Side-chain changes in a minibinder against an Acidihalobacter prosperus nucleotidyltransferase

The starting design was a 93-residue minibinder that laid two helices against a nucleotidyltransferase from Acidihalobacter prosperus. All structures and binding effects described here were predicted by computation, and none was measured.

Target sequence: MLEEGVHDFAMAKHKASQRLRVVGRRHLPSNREIEAAMQDHRRLFFDEEDRAALHELRERALQAMQLLEGFQPRLVGAALNGTAGLGSRAVLHVFAEAVEDVIFVLMDRRISYRESERVLREGRMARAYPALLLRLGDEEVEVVVFPSDGLRRAPPSPVDGRPMRRADMAELRRLMASGGVPA

Starting binder sequence: SEAERADRDHIFKAFMEFLEEIEERLENLAEEPVDSEEKREFKRRELEKAKRALEPLKVLAKLANLTDEQRKILEKIIDALLEMAEEQLEELD

The two are predicted to dock like this:
């Protein structure tokens, strides 16, 4: 598996190198030729199997959002941003007065779940939130429960400190209809 | 000429779009919990994939017909993303 990925990358690099061989003497590659080489690399980066895994994960996230529609569900993380693959877990934020309200809906709908906790950085401090790991088909969907006013303040991204991206069901449906790649 | 400027701006935008896609993947990988060996192996694979995408982009940015300013911007972003991937890989070890 890893060796196969290295082989494909080496082939793409070789193709790009051959297209650029003219550079060494009197002819520089055109920007059209550069873009073509770049698109070859982009195609390798967006592997078809990863796309299928991402789509399945997004379907499970949408299912969970429909179950929990009364709690203003939002998709975050890798499933939203297109980096999820095999073994990834979709993460939802929901907004409720108490985690028990969410649990009641899961019990009423006979959804298998387990309790957990999600620690998120908020400024220089970390805060723990109740989380529920829902079993939907062969996947688990993580549901992080925020107080009702948490919808107005997204926690900061751990990388750049800006508010975390959150998508509602309508945005997720648009993303899935477009093939899962941001425009 | 105006045509030459449009050509440089077009390729610069194409680079930026791909780099933004890679950046988003790296940011999301940083946020994902590693609570199993399977997820650790997945995260390592995805980080190595990002590195393999970034290295050729560095070469292509040097060869593309860009302004000096555009090239410096791309090279700084590529180096920052490479560092980001390496830091995450070190944390897995």
């Amino acid at each position: 598996m890893l060796e196969e990925g290295v082989h494909d990358f080496a082939m793409a690099k070789h193709k790009a190198s051959q297209r650029l061989r003219v550079v060494g003497r009197r002819h520089l590659p055109s920007n059209r030729e550069i873009e073509a080489a770049m698109q070859d690399h982009r195609r390798l980066f967006f592997d078809e199997e990863d796309r299928a895994a991402l789509h399945e994960l997004r379907e499970r996230a949408l299912q969970a959002m429909q179950l929990l529609e009364g709690f203003q569900p939002r998709l975050v993380g890798a499933a939203l941003n297109g980096t999820a693959g095999l073994g990834s877990r979709a993460v939802l934020h929901v907004f409720a007065e108490a985690v028990e309200d969410v649990i009641f809906v899961l019990m009423d709908r006979r959804i298998s779940y387990r309790e957990s906790e999600r620690v998120l950085r908020e400024g220089r401090m970390a805060r723990a939130y109740p989380a529920l790991l829902l079993r939907l088909g062969d996947e688990e969907v993580e549901v992080v429960v925020f107080p009702s006013d948490g919808l107005r303040r997204a926690p900061p991204s751990p990388v750049d400190g800006r508010p975390m991206r959150r998508a509602d069901m309508a945005e997720l449906r648009r993303l899935m209809a477009s093939g899962g790649v941001p425009a | 000429s105006e045509a030459e400027r449009a050509d440089r701006d077009h390729i610069f935008k194409a680079f930026m779009e791909f780099l933004e896609e890679i950046e988003e993947r790296l940011e999301n990988l940083a946020e994902e919990p590693v609570d199993s060996e399977e997820k650790r192996e997945f995260k390592r694979r995805e980080l190595e994939k990002a590195k393999r995408a970034l290295e050729p982009l560095k070469v292509l940015a040097k060869l593309a017909n860009l302004t000096d300013e555009q090239r410096k911007i791309l090279e700084k972003i590529i180096d920052a993303l490479l560092e980001m991937a390496e830091e995450q890989l070190e944390e897995l070890d």

The binder's I11, F15, F18, I22 and L60 covered a largely nonpolar helical face formed by the target's I34, M38, H41 and F45. Around them, binder D7 and H10 hydrogen-bonded to target N31 and E35, while binder E21 and K49 formed salt bridges with target R42 and D50. Each round was compared with the reference, the best design up to that point, which was replaced only when a variant improved on it.

The first round made the mutation R8M in the first helix, where the arginine only grazed target N31. Predicted binding was essentially unaffected. Methionine grazed the same residue, although the pose shifted and binder I22 left target F45. Position 8 seemed too peripheral for its charge to matter.

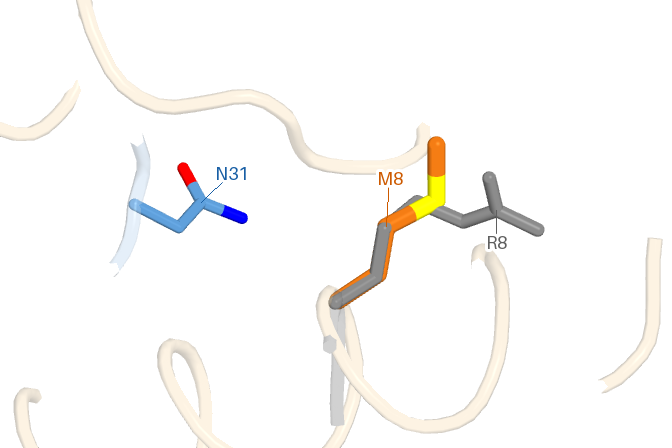
R8M near target N31, with the old binder overlaid on the new pose, the old side chain in gray, the new one in orange and the target in blue. Dashes in these pictures mark polar contacts in a single prediction; the discussion ignores those that don't recur across predictions.

The second round combined I22K and K49A. Both original residues rested on target F45, and K49 also paired with target D50. With these mutations, predicted binding weakened, and no reliable pose emerged. Placing a charge beside the aromatic ring and deleting a salt bridge were both plausible causes.

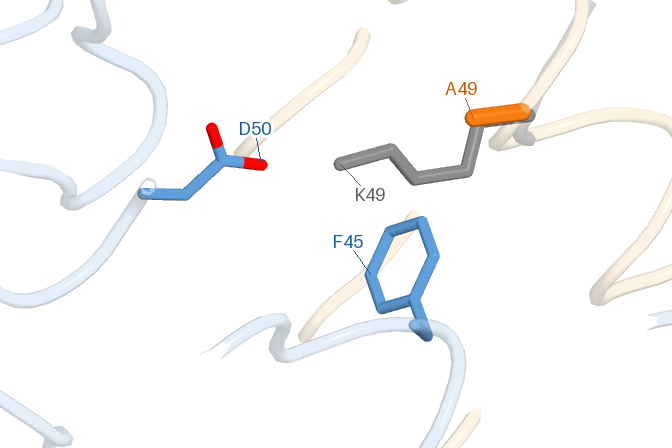
K49A with target F45 and D50, overlaid on the reference pose.

The third round introduced A64F in the loop after the second helix, where alanine lay against target I34. For this variant, the computed strength of binding shrank sharply, and the binder could not be placed with confidence. A space that suited a methyl group probably had no room for a phenyl ring.

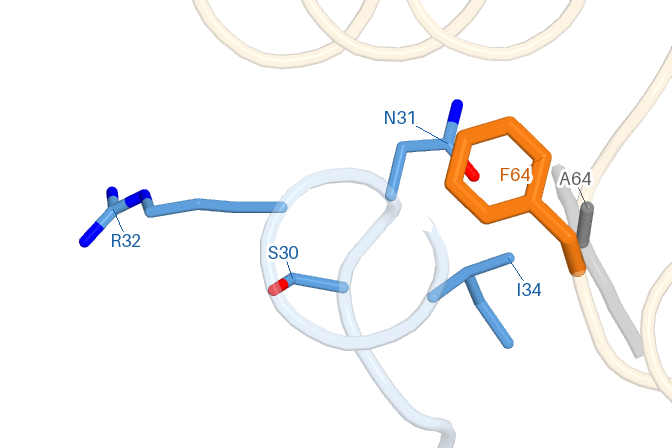
A64F with target S30, N31, R32 and I34, overlaid on the reference pose.

The fourth round tested E27T, at a first-helix position with no steady target contact. The modelled hold on the target was about the same. Threonine made no lasting contact either, which probably explained the tolerance, though a shift in pose brought binder F18 against target F46.

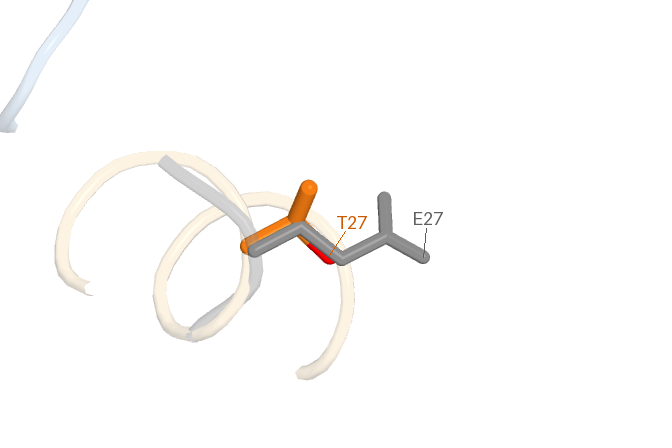
E27T, with the old binder overlaid on the new pose and no target residue close enough to draw.

The fifth round paired A14K with A53V. These alanines, one in each helix, touched target M38 and F45, respectively. Following the mutations, the complex was predicted to be more stable, and the variant became the reference. K14 lay along target E35 and M38, and V53 reached target H41 as well as F45. The pose also moved, adding contacts with target N81 and V159. The larger side chains may have filled spare room, but their contributions could not be separated.

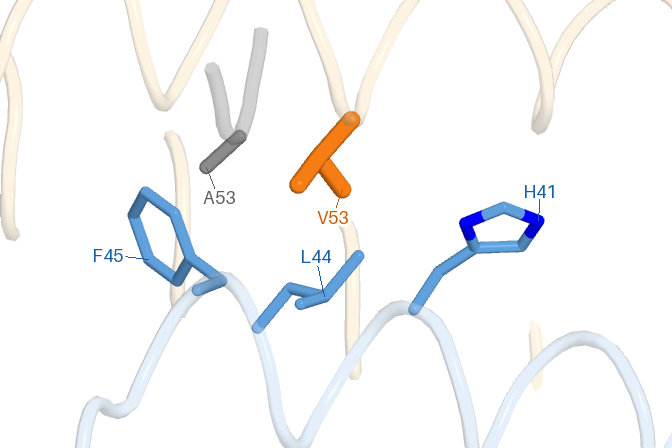
A53V with target H41, L44 and F45.

The sixth round made F42I and P56A in the second helix. The phenylalanine lay across the target loop at T83, A84 and G85, and the proline touched target H41. The result was a predicted gain in affinity, and both mutations were carried forward. I42 settled against target L86, while A56 kept the histidine contact. In the shifted pose, binder R25 gained a salt bridge to target D50. Either a better fit to the loop or a more regular helix without proline could have been responsible.

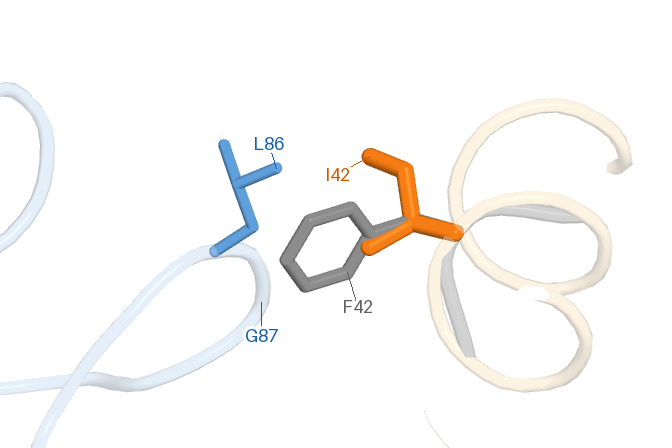
F42I with target L86 and G87, the old binder overlaid on the new pose.

The seventh round combined R25E and L60E. Besides pairing with target D50, R25 touched target F45 and G85 and hydrogen-bonded to S88 and the L86 backbone. L60 covered target I34, A37 and M38. The variant greatly reduced predicted binding and had no dependable pose. One glutamate would have faced an aspartate and the other a nonpolar patch, so either could have been costly.

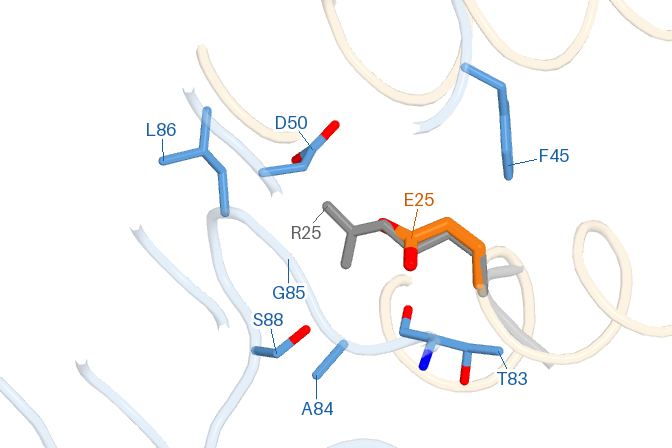
R25E with target F45, D50 and the loop around G85, overlaid on the reference pose.

The eighth round brought together F15I and L29V in the first helix. F15 touched target I34 and M38, whereas L29 had no consistent partner. With these mutations, predicted binding held steady, so the reference stayed. I15 retained only M38, which binder L57 now also touched, and V29 remained free. A smaller hydrophobic residue apparently sufficed at position 15.

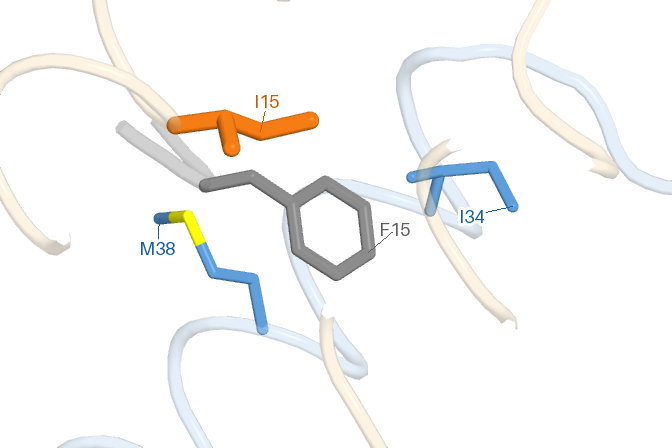
F15I with target I34 and M38.

The ninth round tested L60N and N65A. The leucine covered target I34, A37 and M38, and the asparagine was linked through its backbone to target N31. The computed strength of binding persisted, and neither mutation was kept. N60 still touched I34 and formed a hydrogen bond to target H41, perhaps offsetting the lost packing. A65 preserved the backbone bond, which needed no particular side chain.

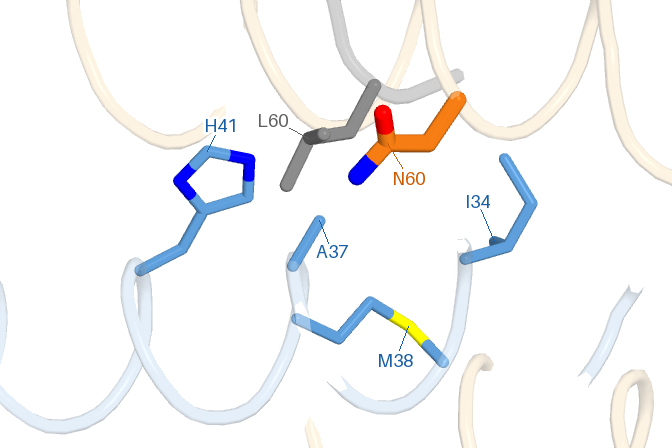
L60N with target I34, A37, M38 and H41.

The tenth round made F18M and I22E. F18 sat centrally among target M38, H41, R42 and F45, and I22 also leaned on F45. The modelled hold on the target loosened markedly. In an altered pose, M18 reached only M38 and R42, and E22 had no steady contact. Withdrawing both hydrophobic partners from F45 was a likely cause, even though binder R52 moved onto it.

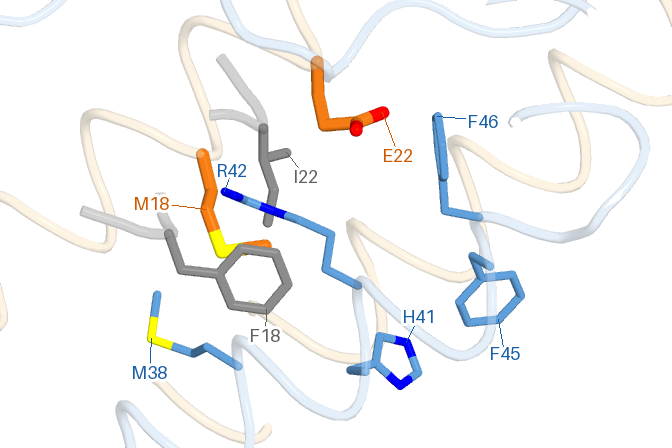
F18M and I22E with target M38, H41, R42, F45 and F46.

The eleventh round paired F18E, at the same central site, with E24Y. E24 had hydrogen-bonded to target N81 and touched T83. Following these mutations, the predicted complex was far less stable. The pose shifted, and E18 kept target M38 and formed a salt bridge with R42 but lost H41 and F45. Y24 merely brushed target V91 and R118. The new charge pair apparently could not repay the losses at the two sites.

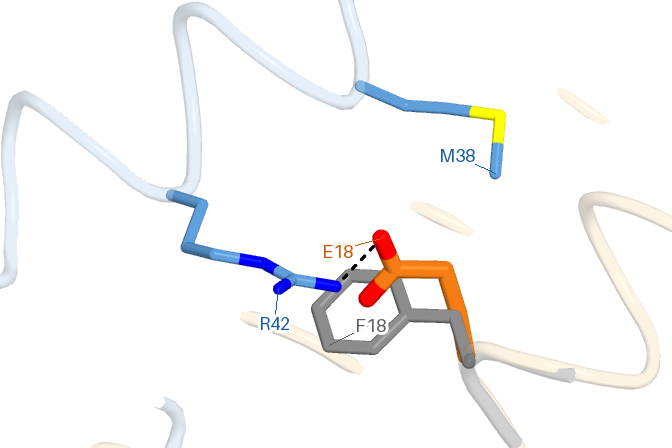
F18E with target M38 and R42, the old binder overlaid on the new pose.

The twelfth round combined F18V with R45E, replacing the central ring and a second-helix arginine that paired with target E49. The outcome was a predicted loss of affinity. V18 touched only target M38 and R42, and E45 found no steady partner. Both the shorter side chain and the broken salt bridge could have contributed.

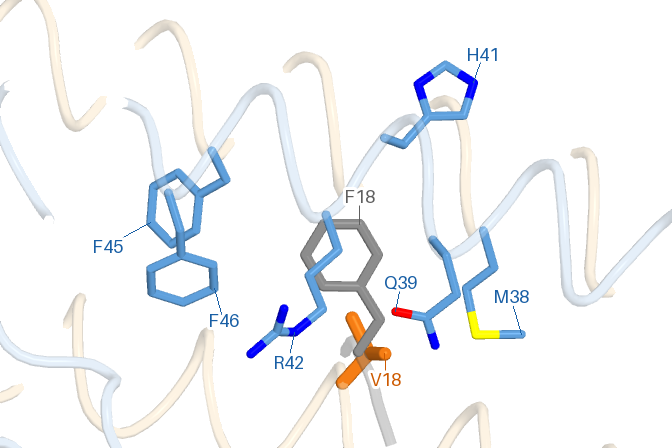
F18V with target M38, Q39, H41, R42, F45 and F46.

The thirteenth round changed the central phenylalanine alone, through F18I. This reduced predicted binding. Of the ring's partners, isoleucine retained only target R42, although binder A50, V53 and L57 picked up target F45, H41 and M38. Hydrophobicity alone thus seemed insufficient. No replacement tried at position 18 reached H41 or F45, suggesting that the breadth of the ring mattered.

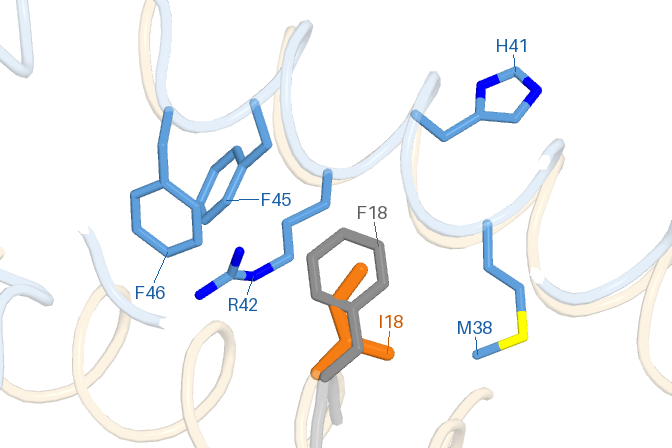
F18I with target M38, H41, R42, F45 and F46.

The fourteenth round introduced E46Q in the second helix, where the glutamate lay near target D47 and D50. With E46Q, predicted binding improved, and the variant became the reference. Glutamine hydrogen-bonded to target D50 and to the backbone of L86, against which it also packed. Binder R25 traded its bonds to target L86 and S88 for one to the T83 backbone. The neutral amide probably relieved repulsion while supplying a donor that glutamate lacked.

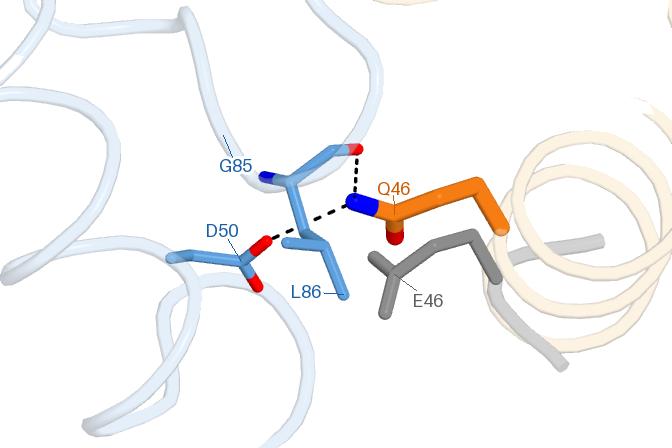
E46Q with target D50, G85 and L86.

The fifteenth round made E32T in the loop between the first two helices. The glutamate packed against target R89, formed a salt bridge with it and hydrogen-bonded to its backbone. The computed strength of binding grew substantially, and the mutation was retained. Threonine kept only the packing, but binder N28 gained a backbone hydrogen bond with R89, binder D35 paired with target R135, and binder E24 packed against target N81. The shorter residue may have let this region settle more favorably, since its own contacts did not explain the gain.

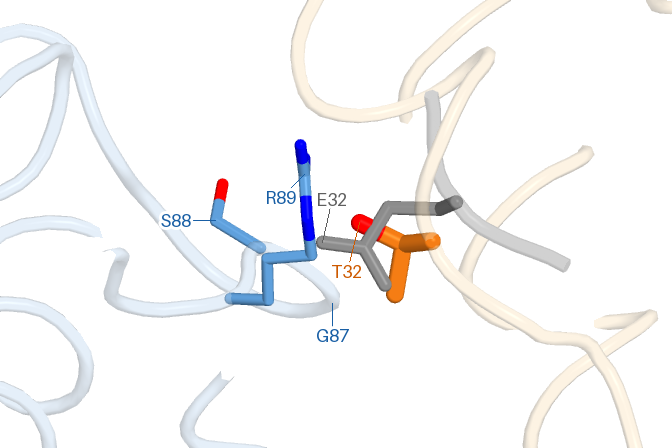
E32T with target G87, S88 and R89.

The sixteenth round combined R25M and L63M. R25 lay on target F45, paired with D50 and hydrogen-bonded to the backbones of F45 and T83, while L63 touched target P29. The modelled hold on the target loosened greatly. M25 kept only the F45 packing, and neighboring binder E24 lost its hydrogen bonds to target N81 and T83. M63 retained P29 and added target I34. Loss of the arginine's polar network was the likelier cause, although no round changed R25 alone.

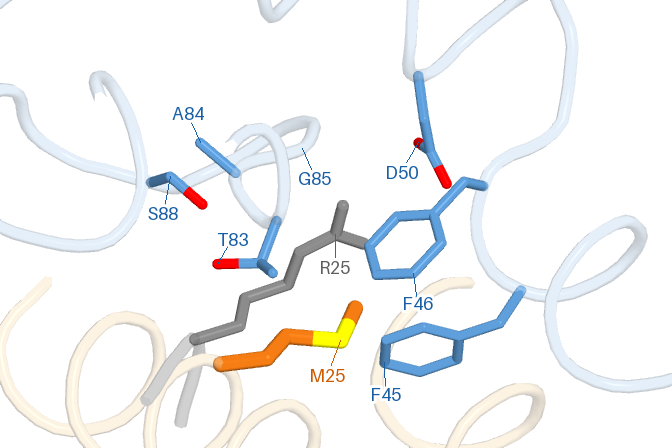
R25M with target F45, F46, D50, T83, A84, G85 and S88.

The best design overall came from the fifteenth round and carried A14K, E32T, F42I, E46Q, A53V and P56A. It had a confidently modelled interface and was predicted to bind far better than the starting design.

Final binder sequence: SEAERADRDHIFKKFMEFLEEIEERLENLAETPVDSEEKREIKRRQLEKAKRVLEALKVLAKLANLTDEQRKILEKIIDALLEMAEEQLEELD

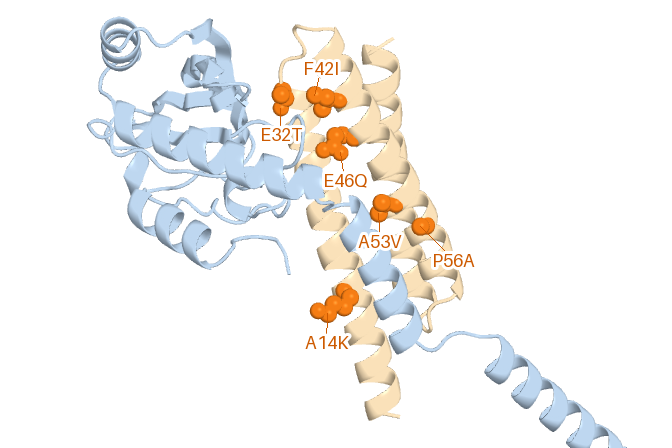
The final complex, with the target in pale blue, the binder in pale orange and the mutated side chains as orange spheres.

Against the target's helical face, the predictions favored a broad aromatic ring at binder position 18, spanning target M38, H41, R42 and F45, with a nonpolar neighbor at 22 and a small residue at 64 beside target I34. Binder positions 15 and 60 were more forgiving. Near target D50, they favored neutral glutamine at binder position 46 and, on the evidence of paired mutations, arginine at 25 and lysine at 49. Beside target R89, threonine at binder position 32 was preferred even at the cost of a salt bridge. Binder K14 with V53, and I42 with A56, were supported only as pairs. The changes to avoid, by these predictions, were a non-aromatic residue at 18, bulk at 64, acids facing the target's acidic patch and, less certainly, new charges on its nonpolar face.